User: The target is the copper resistance protein CopZ from Pseudoalteromonas: MLRLRVEKMVCGHCVKAITEAMQTADSQAQVNVRLDDKIVEISSTKEASEIIAIISNAGYSAELINESFA

The starting minibinder is: SERMARSRIKHMEESIDQLKEFKKKNPKNAKEIAKAVEAMKRLTQEAKRTLDEGSASPEAIREANRILDDALDILAKAFDDVKAANQ

In silico complex, binder last:
């Protein structure tokens, strides 16, 4: 599961745009959004760079969040 | 691609509607939000016109996307500014 920060994801329709872009590229992708924190959590078989590109094509710059499990 | 750019326009139009609803819930900031709504409407219409007049050429698509990036910046600033003011 990847966690991304999307600074310009500020409202529900921004969330809809990102979710639609991901599900169009991977129909089995699971997208969970924490809008107050501008964080998107994505479960997909695609690599992180490909996921970032998909979101970028929807117009949103996304940054991977590196967090240790511990 | 033209399909992606037109999808961005549709989503932007929906975001403008959401910003109008946000204005109703934030009467103290209504004037600032209204200015953002009008600016976004102008930019979104310009992006649509750019695609239509450029026959969705690669140049027209790039220009429309630049215009939509500017509209997104206005949307993000409007929501972020009001959220900060309410804290």
């Amino acid at each position: 599961m990847l966690r991304l920060r999307v600074e310009k994801m500020v409202c529900g329709h921004c969330v809809k745009a990102i979710t639609e872009a991901m599900q169009t590229a991977d129909s089995q992708a699971q997208v969970n959004v924490r809008l107050d924190d501008k964080i998107v959590e994505i479960s997909s078989t695609k690599e992180a760079s490909e996921i970032i590109a998909i979101i970028s094509n929807a117009g949103y710059s996304a940054e991977l969040i590196n967090e240790s499990f511990a | 691609s033209e399909r992606m750019a037109r999808s961005r326009i549709k989503h932007m139009e929906e975001s403008i509607d959401q910003l109008k609803e946000f204005k109703k819930k934030n009467p103290k900031n209504a004037k600032e939000i209204a200015k953002a709504v009008e600016a976004m409407k102008r930019l979104t219409q310009e992006a649509k016109r750019t695609l239509d007049e450029g026959s969705a050429s690669p140049e027209a698509i790039r220009e429309a996307n630049r215009i939509l990036d500017d509209a997104l910046d206005i949307l993000a600033k409007a929501f972020d500014d009001v959220k900060a003011a309410n804290q």

Where do they meet?

Model: Binder helix 1 lies against target helix residues H13, K16, A17 and E20, and reaches target N57 to G59. Binder helix 3 covers target loop residues K8, V10, C11 and Y60. Every structure and effect on binding here is a computational prediction, not a measurement.

User: Binder Q18 touches target C11 and H13, hydrogen-bonding to the latter's backbone, while binder L72 rests against target K8 and Y60. Does binding rise after Q18→H + L72→Y?

Model: No, predicted binding falls sharply. No reliable pose emerges. Either ring may crowd its site, but their effects cannot be separated.

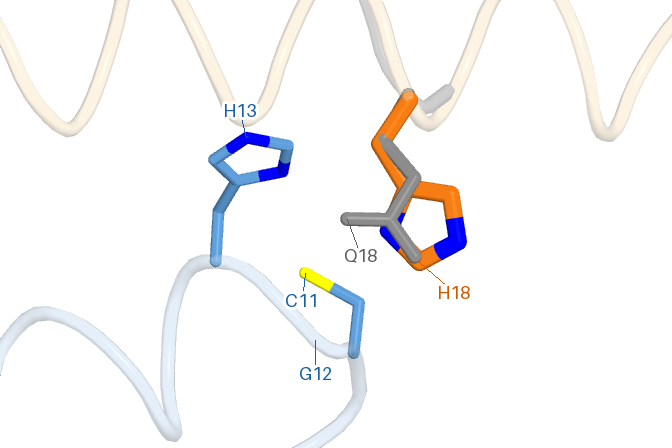
Q18→H overlaid on the earlier pose near target C11, G12 and H13, with the old side chain gray, the new one orange and target residues blue. Only one of the repeated predictions is pictured each time, with dashes for its possible hydrogen bonds; the text follows the consensus of the predictions, so the two can differ.

User: Binder L75, in helix 3, leans on target V10. Is L75→P a gain or a loss?

Model: A large predicted loss. The binder's placement becomes uncertain, probably because proline disrupts the helix and removes leucine's hydrophobic contact.

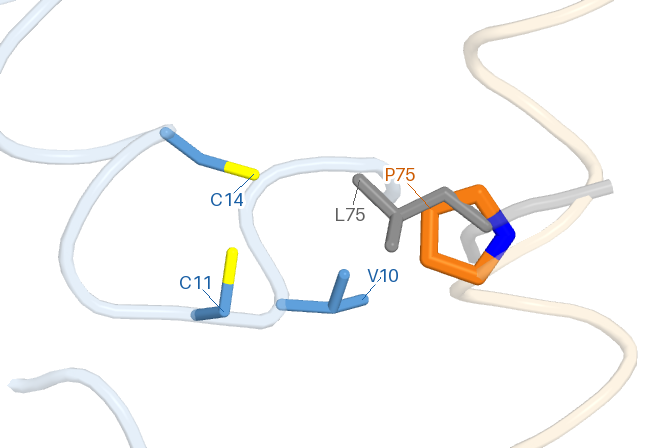
L75→P overlaid on the earlier pose, near target V10, C11 and C14.

User: Binder R8, in helix 1, lies against target A58 and G59. Does R8→F compromise binding relative to the incumbent, the best design so far?

Model: Yes, severely, in the prediction. No convincing complex forms. A rigid ring may fit poorly where a flexible, charged chain lay.

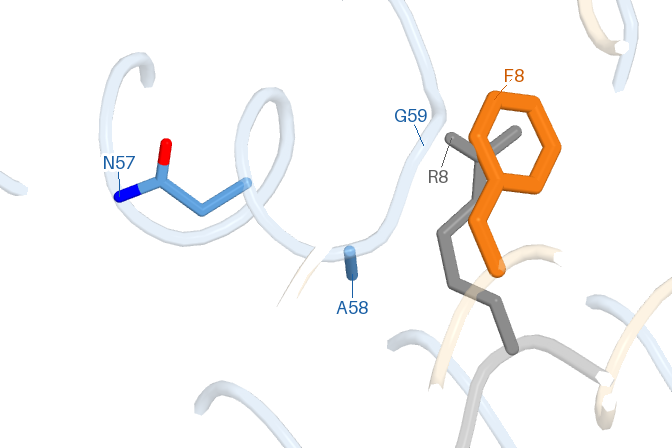
R8→F beside target N57, A58 and G59.

User: Binder D69, in helix 3, only grazes target G59. Does D69→E do anything at all?

Model: Yes, it greatly weakens predicted binding. The pose becomes unreliable, which so faint a contact does not explain.

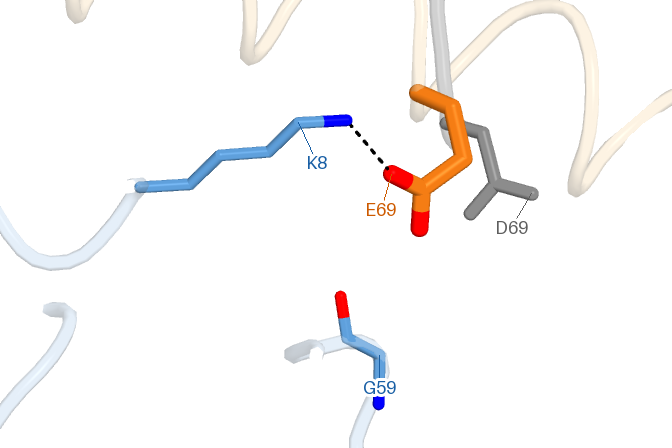
D69→E beside target K8 and G59.

User: Binder E14, in helix 1, touches target H13 and forms a salt bridge with target K16. Does E14→G improve on the incumbent?

Model: Yes, predicted binding improves greatly, and the mutation is kept. Glycine only brushes target H13, but binder S7 gains a hydrogen bond to target E20, binder R8 gains one to target A58's backbone, and binder Q18 now packs against target G12. Binder A76 loses contact with target V10. Removing the side chain may let helix 1 seat better, outweighing the lost salt bridge.

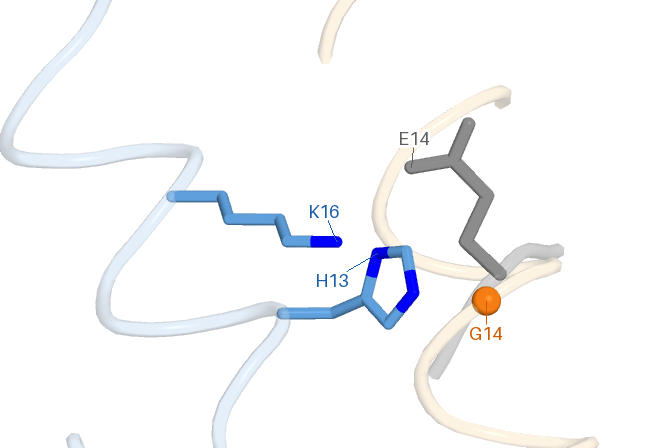
E14→G beside target H13 and K16.

User: Back at binder D69, which skims target G59, how does D69→K fare against the new incumbent?

Model: It is predicted to fare far worse. There is no dependable pose. Longer residues of either charge lose, so aspartate's shortness may matter.

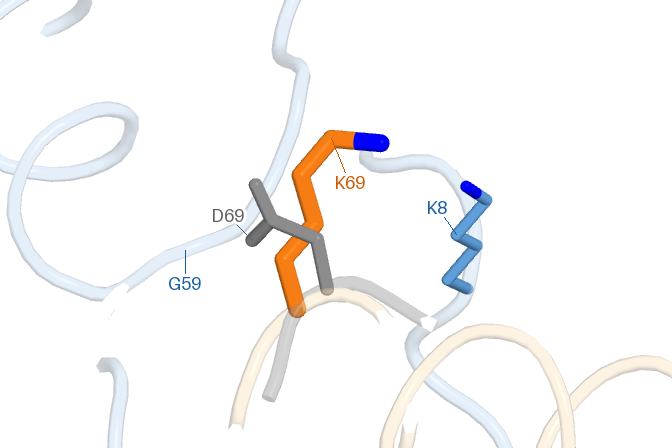
D69→K beside target K8 and G59.

User: Binder S15, in helix 1, lightly touches target C11, H13 and C14. Does binding rise after S15→Q?

Model: No, computed binding drops steeply. The docking is uncertain, plausibly because glutamine needs more room than this close approach allows.

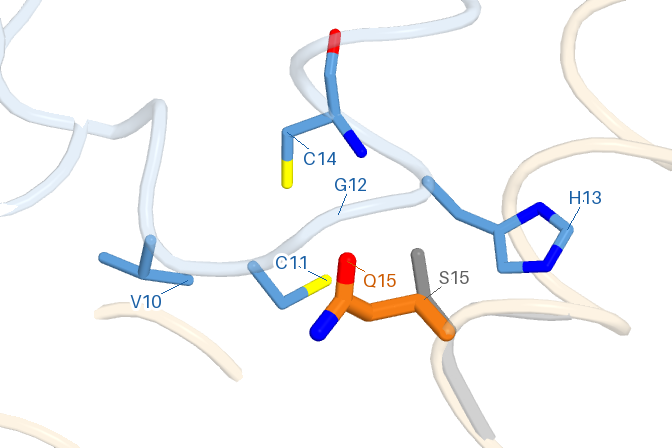
S15→Q overlaid on the earlier pose, near target V10 through C14.

User: Binder R8 now hydrogen-bonds to target A58's backbone while touching target A58 and G59. Is R8→Y a gain or a loss?

Model: A heavy predicted loss. No clear pose remains, suggesting that a ring cannot replace arginine even with a hydroxyl added.

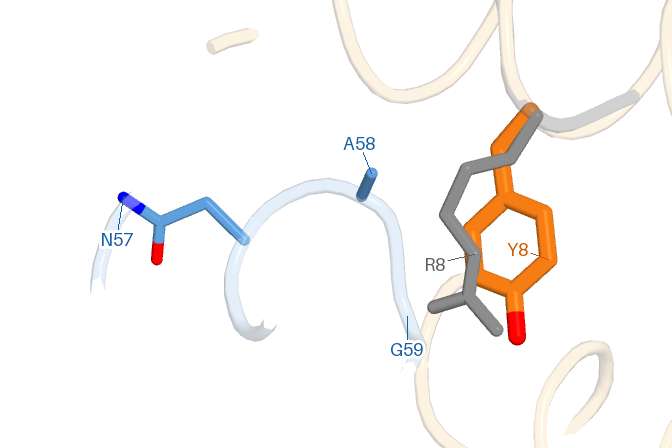
R8→Y overlaid on the earlier pose, near target N57, A58 and G59.

User: Does R8→V, at that same contact, compromise binding?

Model: Yes, modelled binding suffers badly. The complex is poorly defined. Valine is short and its side chain cannot hydrogen-bond, so ring bulk is probably not the only problem here.

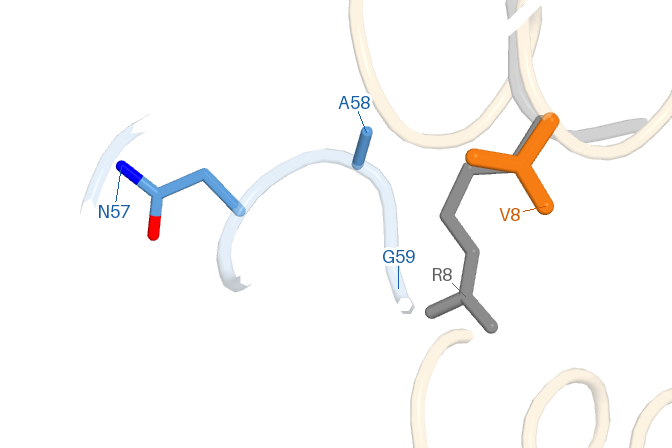
R8→V overlaid on the earlier pose, near target N57, A58 and G59.

User: Binder L72 contacts target K8 and Y60, and binder A76 also meets that lysine. Does L72→F + A76→L do anything?

Model: Yes, it sharply weakens predicted binding. No trustworthy pose appears. Both mutations add bulk and may push helix 3 off the target loop, though neither is isolated.

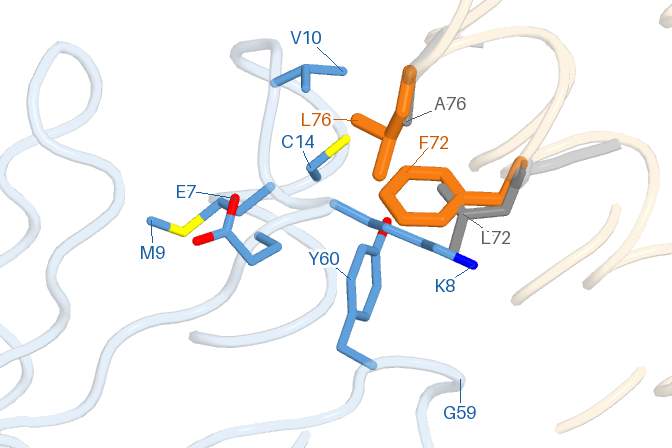
L72→F + A76→L overlaid on the earlier pose, near target residues including K8, V10 and Y60.

User: With binder A76 resting on target K8, does A76→E alone improve binding?

Model: No, predicted binding declines greatly. Glutamate touches target K8 and V10 but forms no salt bridge. Placing a charge against hydrophobic valine may be costly.

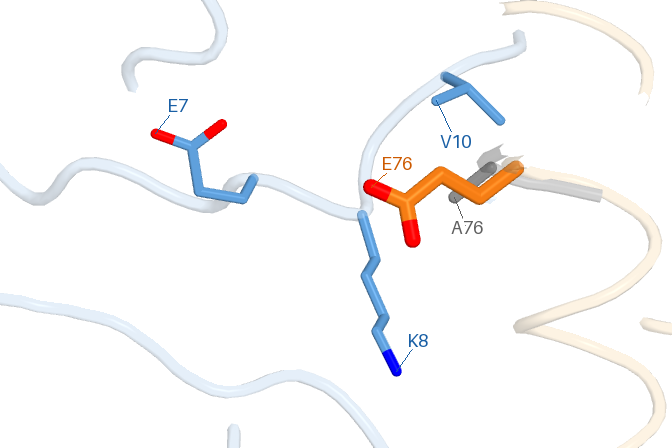
A76→E beside target E7, K8 and V10.

User: Binder L75 meets target V10, and binder F79 covers target V10 and C11. How does L75→V + F79→Y fare?

Model: Far worse, by prediction. Tyrosine keeps both contacts, but valine scarcely reaches target V10. Binder R8 loses its hydrogen bond to target A58, and binder Q18 its packing against target G12. Looser hydrophobic packing may shift the whole binder, though either mutation could be responsible.

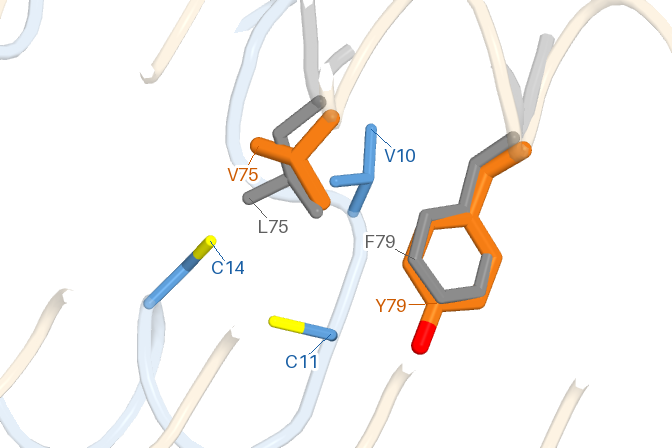
L75→V + F79→Y beside target V10, C11 and C14.

User: Binder R8 bonds to target A58's backbone, and binder F79 sits on target V10 and C11. Does binding rise after R8→K + F79→P?

Model: No, it is expected to fall a long way. The pose is unresolved. Lysine may miss the hydrogen bond and proline may distort helix 3, but this trial cannot apportion blame.

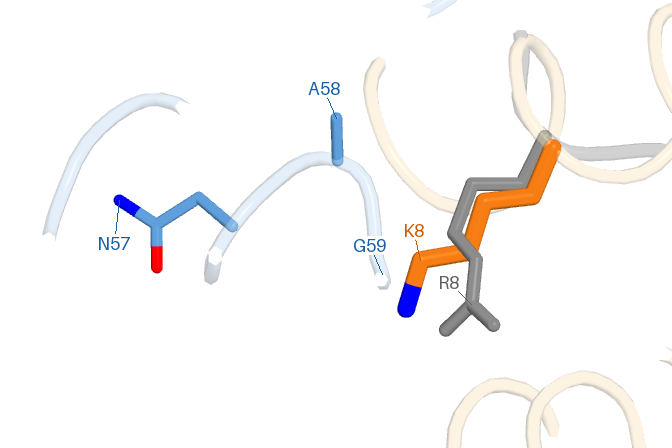
R8→K overlaid on the earlier pose, near target N57, A58 and G59.

User: Binder H11, in helix 1, lies on target K16 and A17 and hydrogen-bonds to target E20. Is H11→E a gain or a loss?

Model: A large computed loss. The binder finds no settled position, likely because glutamate repels target E20 instead of donating a hydrogen bond.

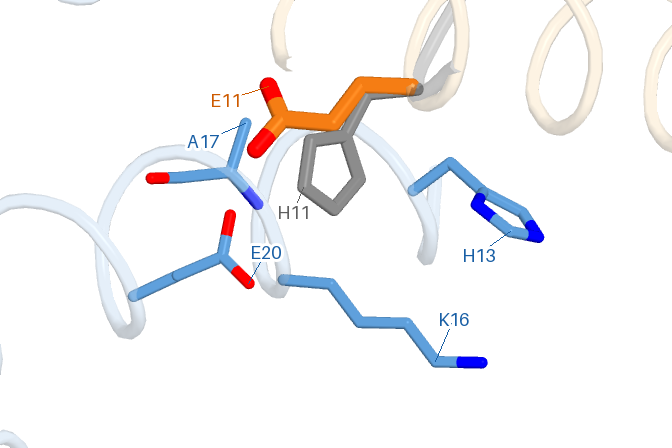
H11→E overlaid on the earlier pose, near target H13, K16, A17 and E20.

User: Binder M4, in helix 1, touches target N57 and A58, while binder loop residue N29 has no lasting target contact. Does M4→I + N29→H compromise binding?

Model: No, it is a predicted improvement, and both mutations carry forward. Isoleucine just grazes target N57, and histidine makes no consistent contact. These contacts do not explain the gain, and neither mutation can be credited alone.

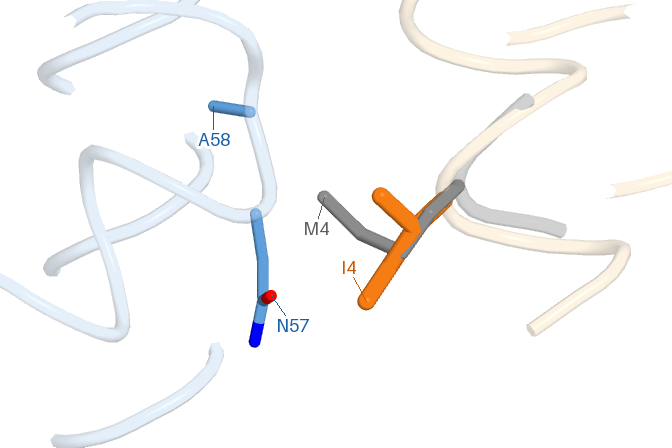
M4→I beside target N57 and A58.

User: Binder Q18 nestles against target C11, G12 and H13, hydrogen-bonding to the backbone of the last two. Does Q18→D do anything?

Model: Yes, it strengthens predicted binding and joins the incumbent. Aspartate no longer packs against target G12, but keeps both backbone bonds and adds another hydrogen bond to target H13. The backbone of binder G14 now bonds to that histidine too. A short carboxylate probably suits the start of this target helix, with its free NH groups and partial positive charge.

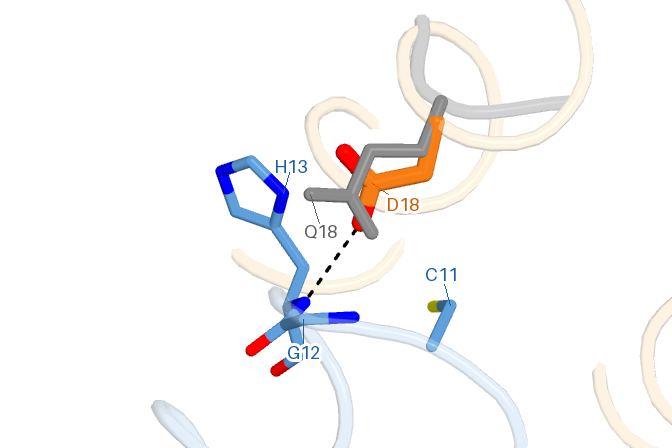
Q18→D beside target C11, G12 and H13.

User: Binder H11 still touches target K16 and A17 and bonds to target E20. Does H11→Y improve binding?

Model: No, predicted binding is on a par, so histidine stays. Tyrosine preserves those contacts and also packs against target E20, suggesting that either hydrogen-bond donor serves.

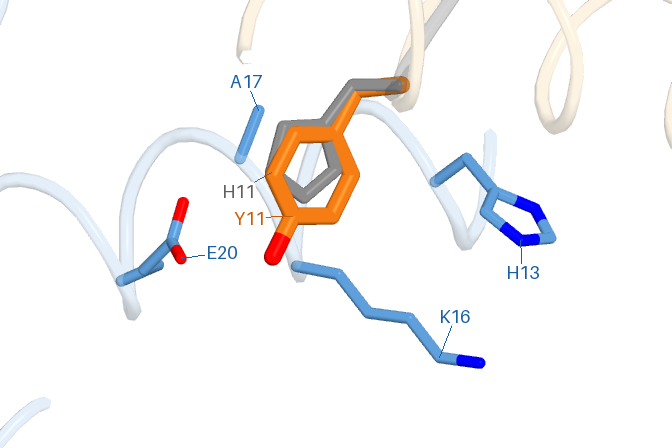
H11→Y beside target H13, K16, A17 and E20.

User: Binder S7, in helix 1, hydrogen-bonds to target E20. How does S7→A fare?

Model: About equally in the prediction, so serine remains. Alanine hardly touches target E20. The bond seems dispensable, perhaps because binder H11 also engages that glutamate.

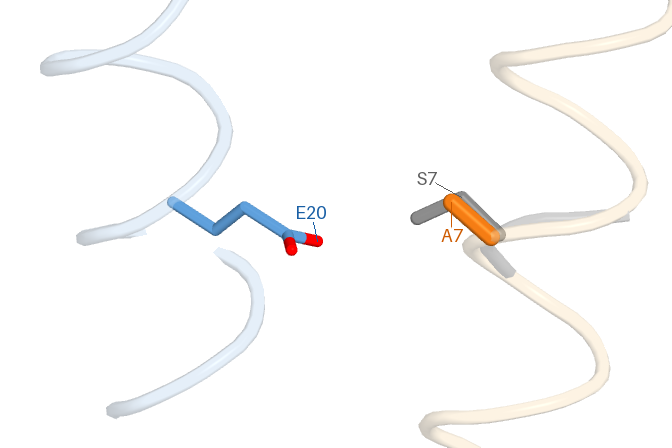
S7→A beside target E20.

User: Which design is best overall, and what does this target want?

Model: The best carries M4→I + E14→G + Q18→D + N29→H and is predicted to bind far better than the start: SERIARSRIKHMEGSIDDLKEFKKKNPKHAKEIAKAVEAMKRLTQEAKRTLDEGSASPEAIREANRILDDALDILAKAFDDVKAANQ

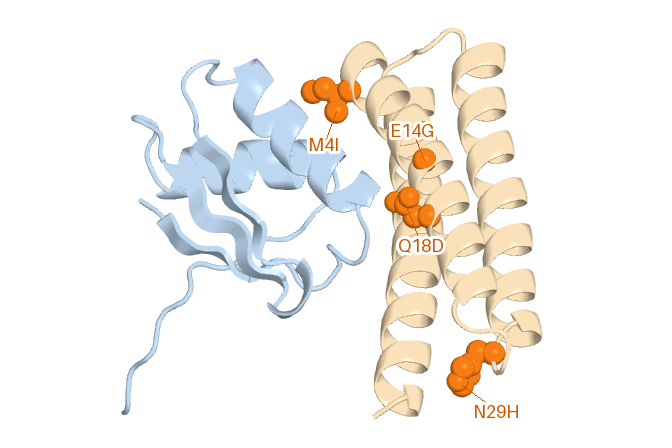
The final complex, with the target pale blue, the binder pale orange and side chains that differ from the start as orange spheres.

On binder helix 1, the predictions favor arginine at 8 for target A58's backbone, histidine or tyrosine at 11 for target E20, glycine at 14 and a small residue at 15 beside target H13, and aspartate at 18 for the backbone of target G12 and H13.

On helix 3, they favor keeping hydrophobic L72, L75 and F79 and small A76 over target K8, V10, C11 and Y60, along with aspartate at 69. Binder D73 and D80 form modelled salt bridges with target K8 and K38 respectively, though no trial tests them.

They disfavor proline in helix 3, glutamate at binder 11 or 76, longer side chains at 15 or 69, and a ring or valine in place of binder R8.